# Recognition of a bacterial methyltransferase by a helical minibinder

A protein surface that mixes aromatic rings and methionines with charged groups poses two problems at once. A partner must cover the nonpolar side chains closely enough to displace water, yet compensate the polar groups that lose water in the process. Such a site, formed from helices and loops of a class I SAM-dependent methyltransferase from a Pseudovibrio species, was the target of a 67-residue minibinder.

Target sequence: MQRELKNGGSRKTNNNYGLSMNCLSKASRDFISFASQLDKPSIDMGCAYGVATRPLLDRGKTVFACDLSPNHLQSLREETPPRLSPFLRTQAGCFPQDFEFEDGSIGAIHCSLLFHFLTGEQVMDGLAKFRRWLCDEGRLFINVGTPKNPYLGNFPAEYEKRKGTMKWPGEISGEELSRFVLPEFIEWMGHNTMFRFVHRFDKDILSRALTSSGFHINELYAYTLEVNGKLHEFMGDENHLSAVASIR

Starting binder sequence: GIYVDADDLMILAFSVFQGIKSGISIKKIKEMIEILEDIDIDSLDDDELELLESNLEKLEKELEKKQ

Structure prediction before any mutation:
Amino acid sequence: MQRELKNGGSRKTNNNYGLSMNCLSKASRDFISFASQLDKPSIDMGCAYGVATRPLLDRGKTVFACDLSPNHLQSLREETPPRLSPFLRTQAGCFPQDFEFEDGSIGAIHCSLLFHFLTGEQVMDGLAKFRRWLCDEGRLFINVGTPKNPYLGNFPAEYEKRKGTMKWPGEISGEELSRFVLPEFIEWMGHNTMFRFVHRFDKDILSRALTSSGFHINELYAYTLEVNGKLHEFMGDENHLSAVASIR
Amino acid sequence: GIYVDADDLMILAFSVFQGIKSGISIKKIKEMIEILEDIDIDSLDDDELELLESNLEKLEKELEKKQ
């Protein structure tokens, strides 16, 4: 059976500038609200197509939009109205090693679902950079995934065992992670299994990373990602974790 | 459009799997199809896009069986 996407078989999106704030997590909305009150620039680290960047540009705030993909950044530049272009600063590279900013020059940092791709060492190196880059009144806004994904079978129990012996219990290869997934589900999926390296965190591990890097934690809470406001019955419980952290 | 990552797509796939096994209603199948079709496809890499397309195909087949 041949399926067509809603755009008549072509891959088009309605990437409207000024995306609704309701599509963003609370921590991402709080980043935008906080950064909107600042004169200092903000960083959107791992910005993808700039869903958290664009509301700040619209408010006349300077954002360093940083991402691994030059193509994501090119799309963001092309979609930014010319009058707002002076506020947008794009930089492509691999976090943390490819990015450097002047110490104390940044008012707010958004880091949403980027730590998923980092080893524990890279997380610590990155947090050390964030700590140096932020001004004294600056804040860091982070979203990460937890081990409590419904398709992972008994991995939450394994994660808890790993906490007793490993510094980074959620650091796991896609191959090893796939061994926790129900065989019936893997068979049902066929060739469409997507098991990648994804570094997952709980409150204890994320809190340890932040505090050992010199941050004060203002907020730390789990949540379930809502897709279109109507999907959380399908998404499980506490599959994401947010933190808001400051220097003091 | 809705922005999702690979993990979100896997969670949705598992929900489709569990729903089909438990006898998901036609109404719920249609709701899931609408949500998947609203996902921003330009933000997906090739593997993520293949997973999304597979999820839609499986739901459409289940819908045909119940109608």

Every structure and every effect on binding described here came from computation, not experiment.

In the starting model, the binder's first helix lay against target residues including Pro150, Tyr151, Phe185 and Met235. Its second helix passed the target's Glu233 and Phe234, and its third reached the target's Met194 and Arg196. Each new design was made from the best design so far, and its substitutions were kept only if predicted binding improved.

## The margins of the interface

The first design combined D38L and E60I, and was predicted to bind much worse than the starting binder. The binder's Asp38 had made no lasting contact, and its Glu60 had only grazed the target's Met1. The variant could not be placed reliably on the target, so contacts could not explain the loss or assign it to either substitution.

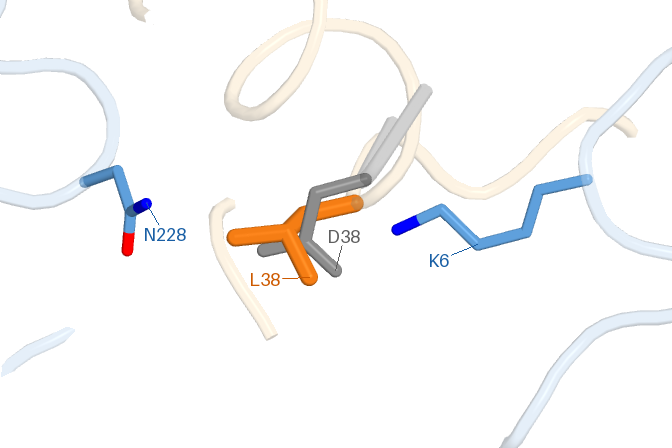
D38L laid onto the earlier pose near target Lys6 and Asn228, with the old side chain in gray, the new one in orange and target residues in blue. Only one of the repeated predictions is pictured each time, with dashes for its possible hydrogen bonds; the discussion ignores those that don't recur across predictions.

Judged against the starting binder, the design with S22A and D38N had a firmer predicted hold. Binder position 22 made no steady contact as either residue, while Asn38 just brushed the target's Asn228. Alanine may have favored the first helix, or removing a charge may have eased the approach to the target, but the effects were not separated. Both substitutions were carried forward.

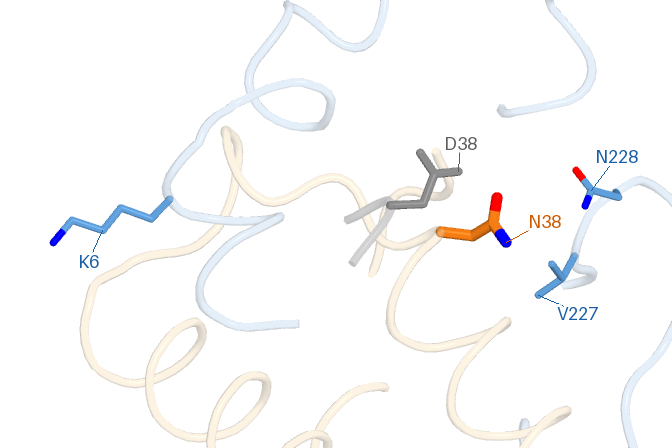
D38N beside target Lys6, Val227 and Asn228.

## The aromatic patch and the binder's amino terminus

The binder bearing F14W was predicted to engage the target about as tightly as the best design so far. Its Phe14 had rested against the target's Pro150, Tyr151 and Phe185. Tryptophan kept these partners and also reached the target's Leu182, suggesting room for a larger ring but little reward for it.

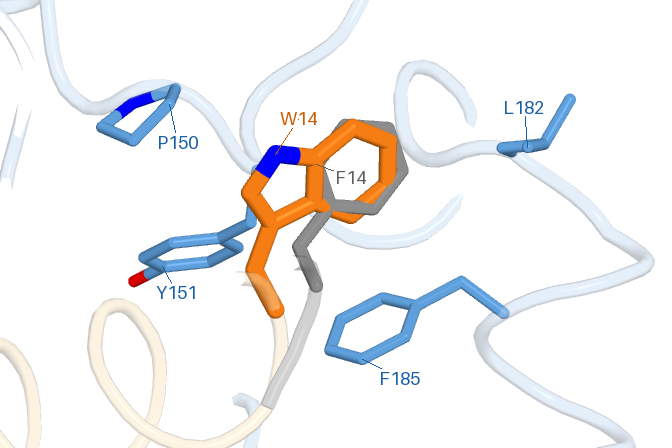
F14W among target Pro150, Tyr151, Leu182 and Phe185.

In the model, G1L left the binder no better or worse at binding. The binder's Gly1 had only skimmed the target's Cys23, and leucine found no regular partner, so its added nonpolar surface apparently went unused.

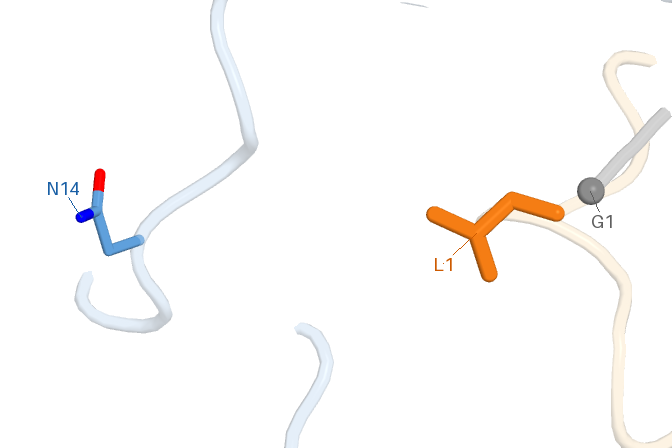
G1L shown with target Asn14.

Given F14L, the binder was expected to bind much worse. Leucine still touched the target's Pro150, Tyr151 and Phe185, but binder Met10 lost target Phe185, binder Phe17 lost target Leu182, and binder Glu48 lost its salt bridge to target Arg196. A broad, flat ring may have supported the surrounding packing in a way that a smaller, branched side chain could not.

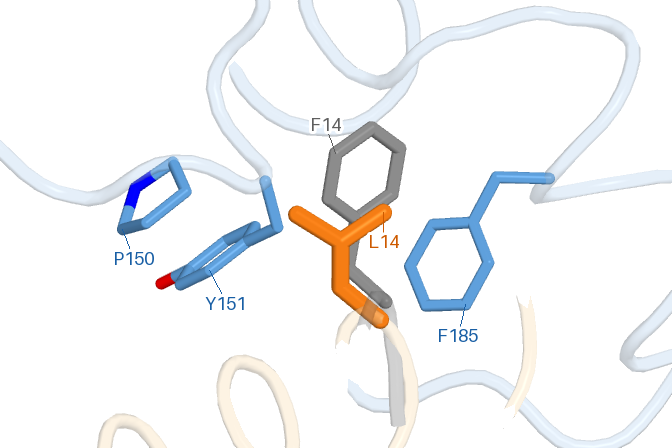
F14L against target Pro150, Tyr151 and Phe185.

## The charged flanks and nonpolar contacts

With K28H and D47L, the modelled hold was looser than that of the best design so far. Binder Lys28 had formed a salt bridge with target Glu233, as had binder Asp47 with target Arg196. In a shifted pose, the histidine lay against target Lys230 and the leucine scarcely reached the arginine. Losing complementary charges plausibly accounted for the decline, although neither bridge was removed alone.

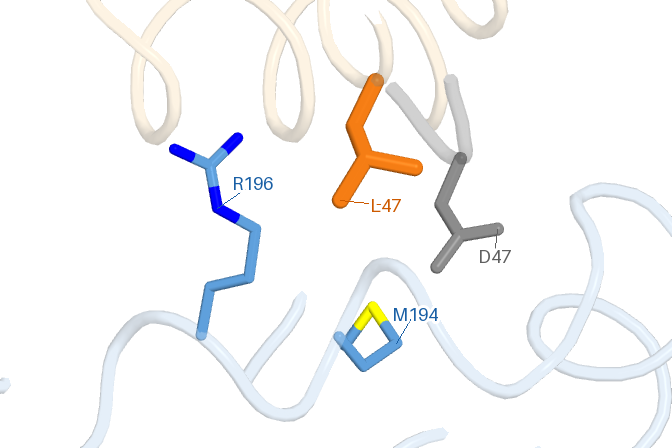
D47L near target Met194 and Arg196.

The design bearing I11M and L51K was computed to engage the target far less tightly. At binder position 11, methionine retained isoleucine's target partners, Asn149, Pro150, Tyr151, Met235 and Asn239. At position 51, lysine gave up leucine's contact with target Met194. The pose moved, and the bridge from binder Glu48 to target Arg196 broke. A positive charge seemed poorly suited to a nonpolar contact near an arginine, though this pair alone could not establish the cause.

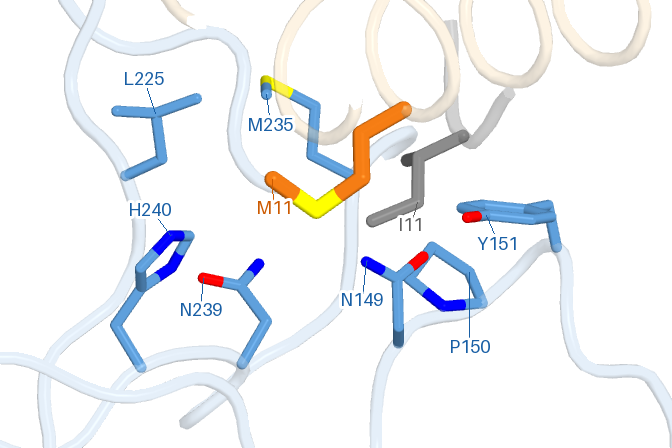
I11M among target residues including Asn149, Pro150, Tyr151, Met235 and Asn239.

## The target's amino-terminal segment

In the model, E37V left the binder much worse at binding. The binder's Glu37 had lacked a steady partner, and valine made only glancing contact with the target's Glu4, Leu5, Gly9 and Ser10. As the binder shifted, its Ile2 left target Val227 and its Ile35 left target Phe234, while other contacts formed. Valine's low helix propensity may have disturbed the second helix.

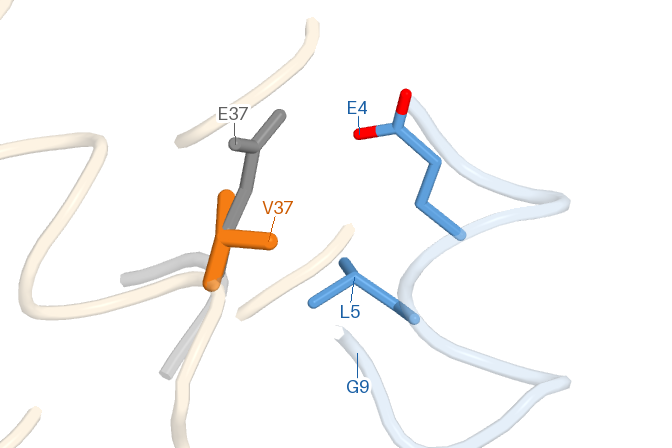
E37V near target Glu4, Leu5 and Gly9, with the old binder laid onto the new pose.

Given E60N, the binder was expected to bind much as before. Neither side chain held steadily to the target. The pose changed, bringing binder Ile41 against target Arg3 and Glu4 while parting binder Ile2 from target Val227. A negative charge at binder position 60 therefore appeared dispensable.

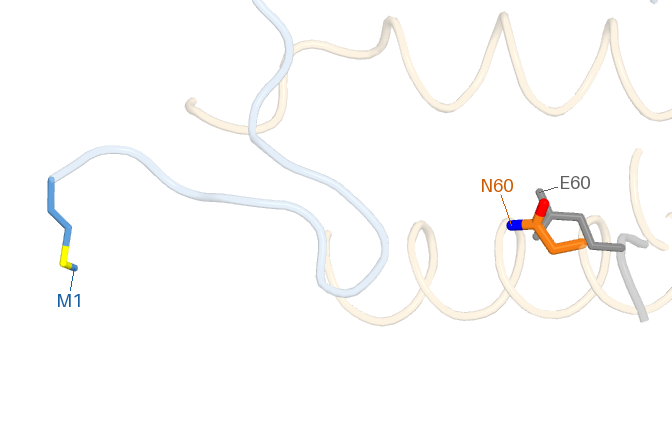
E60N shown with target Met1.

## The binder's opening loop and first helix

Compared with the best design so far, the variant with D5Y and D8S had a looser predicted hold. Binder Asp5 had lain against target Leu113 and His116, and binder Asp8 had touched target Leu225 and hydrogen-bonded to Asn239. In the new pose, the tyrosine met target Tyr17, Tyr49 and His72, and the serine met target Leu19. These new contacts apparently did not repay the loss of the old arrangement.

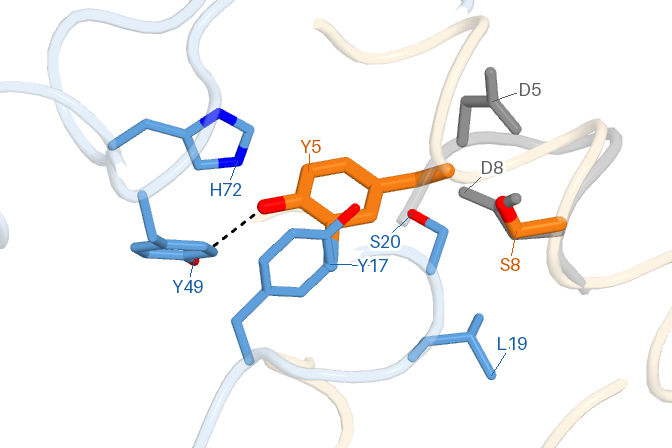
D5Y and D8S near target Tyr17, Leu19, Tyr49 and His72, with the old binder laid onto the new pose.

The binder bearing D5Y and E37W engaged the target less tightly in the model. Its Tyr5 settled against target Ala48, away from the aspartate's partners, and its Trp37 found no lasting contact. The binder moved, and its Ser15 lost a hydrogen bond to the backbone of target Phe234. Either substitution could have contributed.

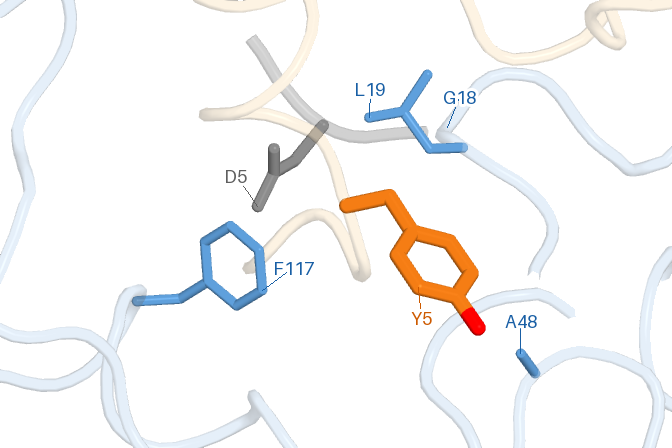
D5Y near target Gly18, Leu19, Ala48 and Phe117, with the old binder laid onto the new pose.

F17K left the binder far worse at binding, according to the prediction. The binder's Phe17 had nestled among the target's Leu182, Glu184, Phe185 and Trp188, whereas the lysine variant yielded no dependable placement. Although lysine could in principle pair with the glutamate, this largely hydrophobic surface probably needed the cover that the ring provided.

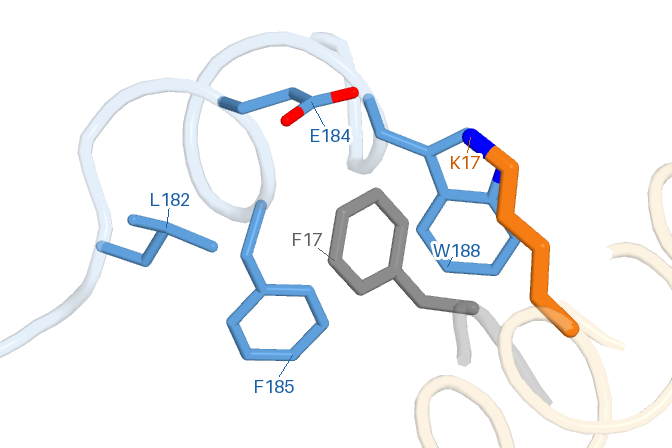
F17K laid onto the earlier pose among target Leu182, Glu184, Phe185 and Trp188.

## The binder's outer helices

Given E31I and L51F, the binder was predicted to bind about as well as the best design so far. Its Ile31 exchanged glutamate's faint contact with target Phe234 for one with Lys230. Its Phe51 kept target Met194 and added Met189 and Asn192. However, the pose shifted and binder Met10 lost target Phe185, so gains and losses may have balanced.

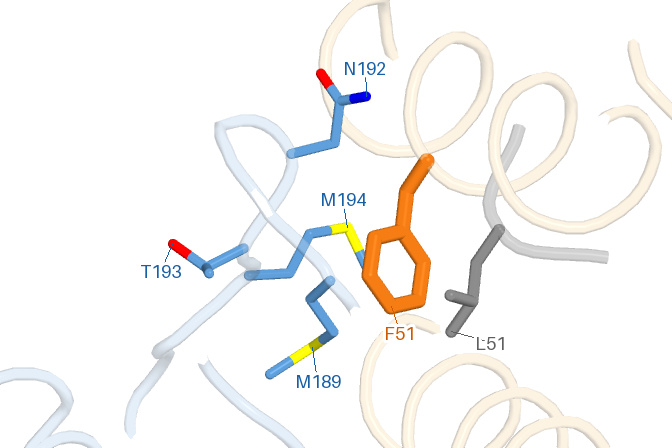
L51F beside target Met189, Asn192, Thr193 and Met194.

With G1L and E60I, the computed hold was much looser. Binder position 1 still only grazed target Cys23, and position 60 still lacked a steady partner. Although the pose moved, the contacts offered little explanation. Because G1L alone had been neutral, suspicion fell on binder Ile60, also present in the first design. That position had tolerated asparagine and perhaps preferred a polar residue.

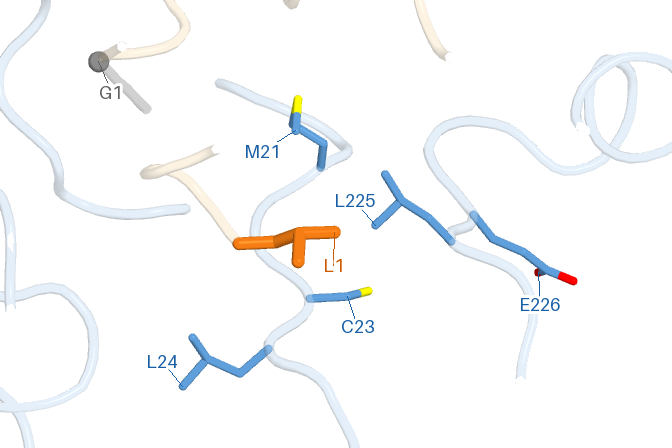
G1L near target Met21, Cys23 and Leu225, with the old binder laid onto the new pose.

## Around the target's Pro150 and His240

The design bearing D5E and F14Y was predicted to engage the target less tightly. Binder Glu5 kept target Leu113 but lost His116, while binder Tyr14 retained phenylalanine's partners and added target Leu182. The pose shifted, and despite new salt bridges to target Arg3, binder Phe17 and Ile35 each lost packing. Burying a hydroxyl or lengthening the acidic side chain could have carried the cost.

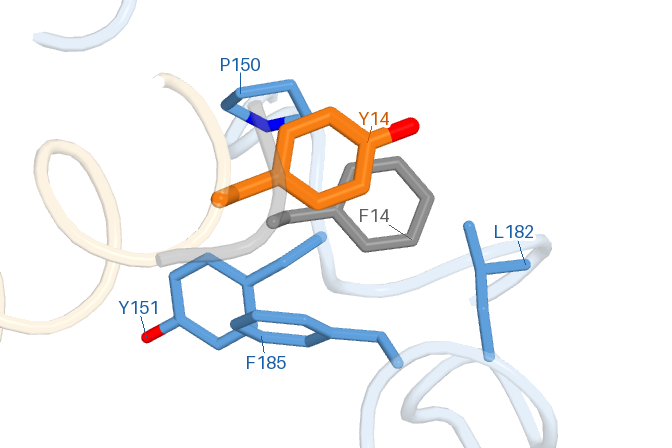
F14Y among target Pro150, Tyr151, Leu182 and Phe185.

In the model, I11M alone left the binder better at binding. Methionine kept the target's Asn149, Pro150 and Met235 but gave up Tyr151 and Asn239, and binder Glu31 came to rest on target Phe234. The flexible, unbranched side chain may have fitted with less strain, despite touching fewer neighbors. This result also implicated L51K in the earlier paired loss. I11M was carried forward with S22A and D38N.

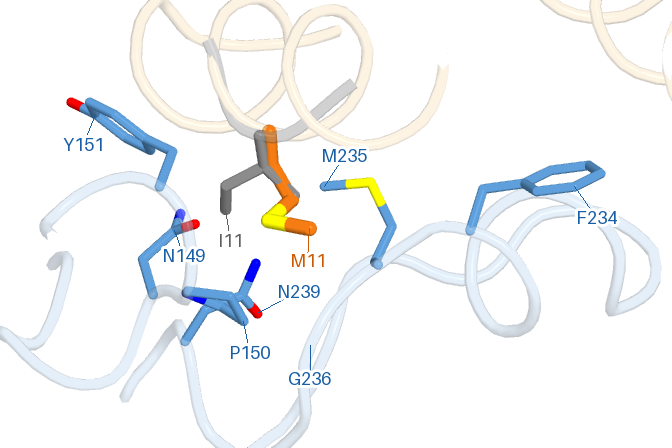
I11M among target residues including Asn149, Pro150, Tyr151, Phe234 and Met235.

Given D5Y alone, this updated binder was expected to bind worse. Its Asp5 had touched target Leu113 and hydrogen-bonded to His240. Tyrosine contacted both, along with target His116 and Gly145, but lacked the hydrogen bond. Together with the earlier designs altered here, this suggested that a compact polar group suited the position better than added bulk.

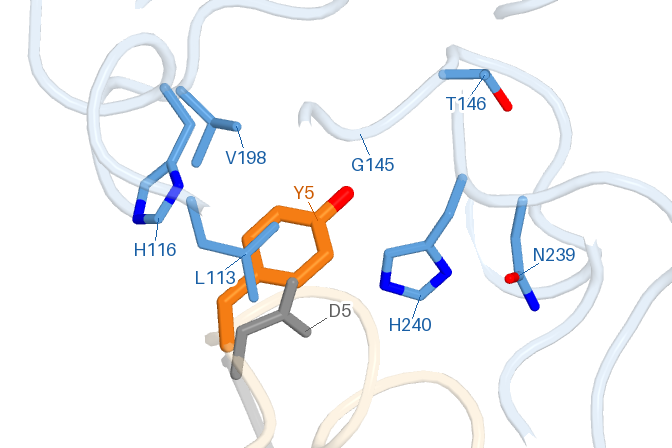
D5Y among target residues including Leu113, His116, Gly145 and His240.

Judged against the best design so far, the variant with F14Y and Q18M had a far looser predicted hold. Binder Tyr14 kept phenylalanine's partners, and position 18 had no steady contact before or after. As the pose shifted, binder Asp5 lost target Leu113 and His240. Tyrosine at position 14 had again accompanied a decline, consistent with an unfavorable hydroxyl, but it was never tested alone.

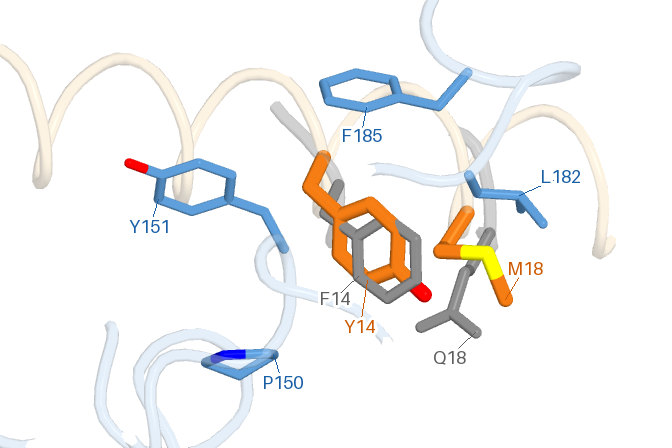
F14Y and Q18M shown with target Pro150, Tyr151, Leu182 and Phe185.

## The interface as a whole

The best design overall carried I11M, S22A and D38N. It was predicted to bind far better than the starting binder, and its interface was modelled with confidence.

Final binder sequence: GIYVDADDLMMLAFSVFQGIKAGISIKKIKEMIEILENIDIDSLDDDELELLESNLEKLEKELEKKQ

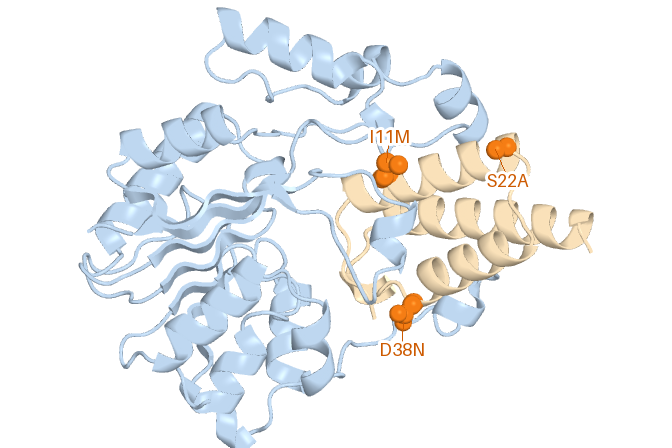
The final complex, with the target in pale blue, the binder in pale orange and the side chains changed by I11M, S22A and D38N as orange spheres.

The predictions favored a hydrophobic face on the binder's first helix. Its Met10 and Phe14 covered the target's Tyr151 and Phe185, its Met11 lay between the target's Pro150 and Met235, and its Phe17 met the target's Phe185 and Trp188. Methionine was preferred to isoleucine at position 11, phenylalanine or tryptophan suited position 14, and phenylalanine suited position 17. On the third helix, binder position 51 appeared to need a nonpolar side chain against target Met194.

Around this core, the favored design kept binder Asp5 at target His240, binder Lys28 opposite target Glu233, and binder Asp45, Asp47 and Glu48 around target Arg196. Single substitutions in the binder argued against tyrosine at 5, leucine at 14, lysine at 17 and valine at 37. Paired substitutions argued less directly against lysine at 51, isoleucine at 60, tyrosine at 14 and removal of the flanking salt bridges. Overall, the predictions favored a well-fitted core of aromatic rings and methionines, with polar margins left largely polar.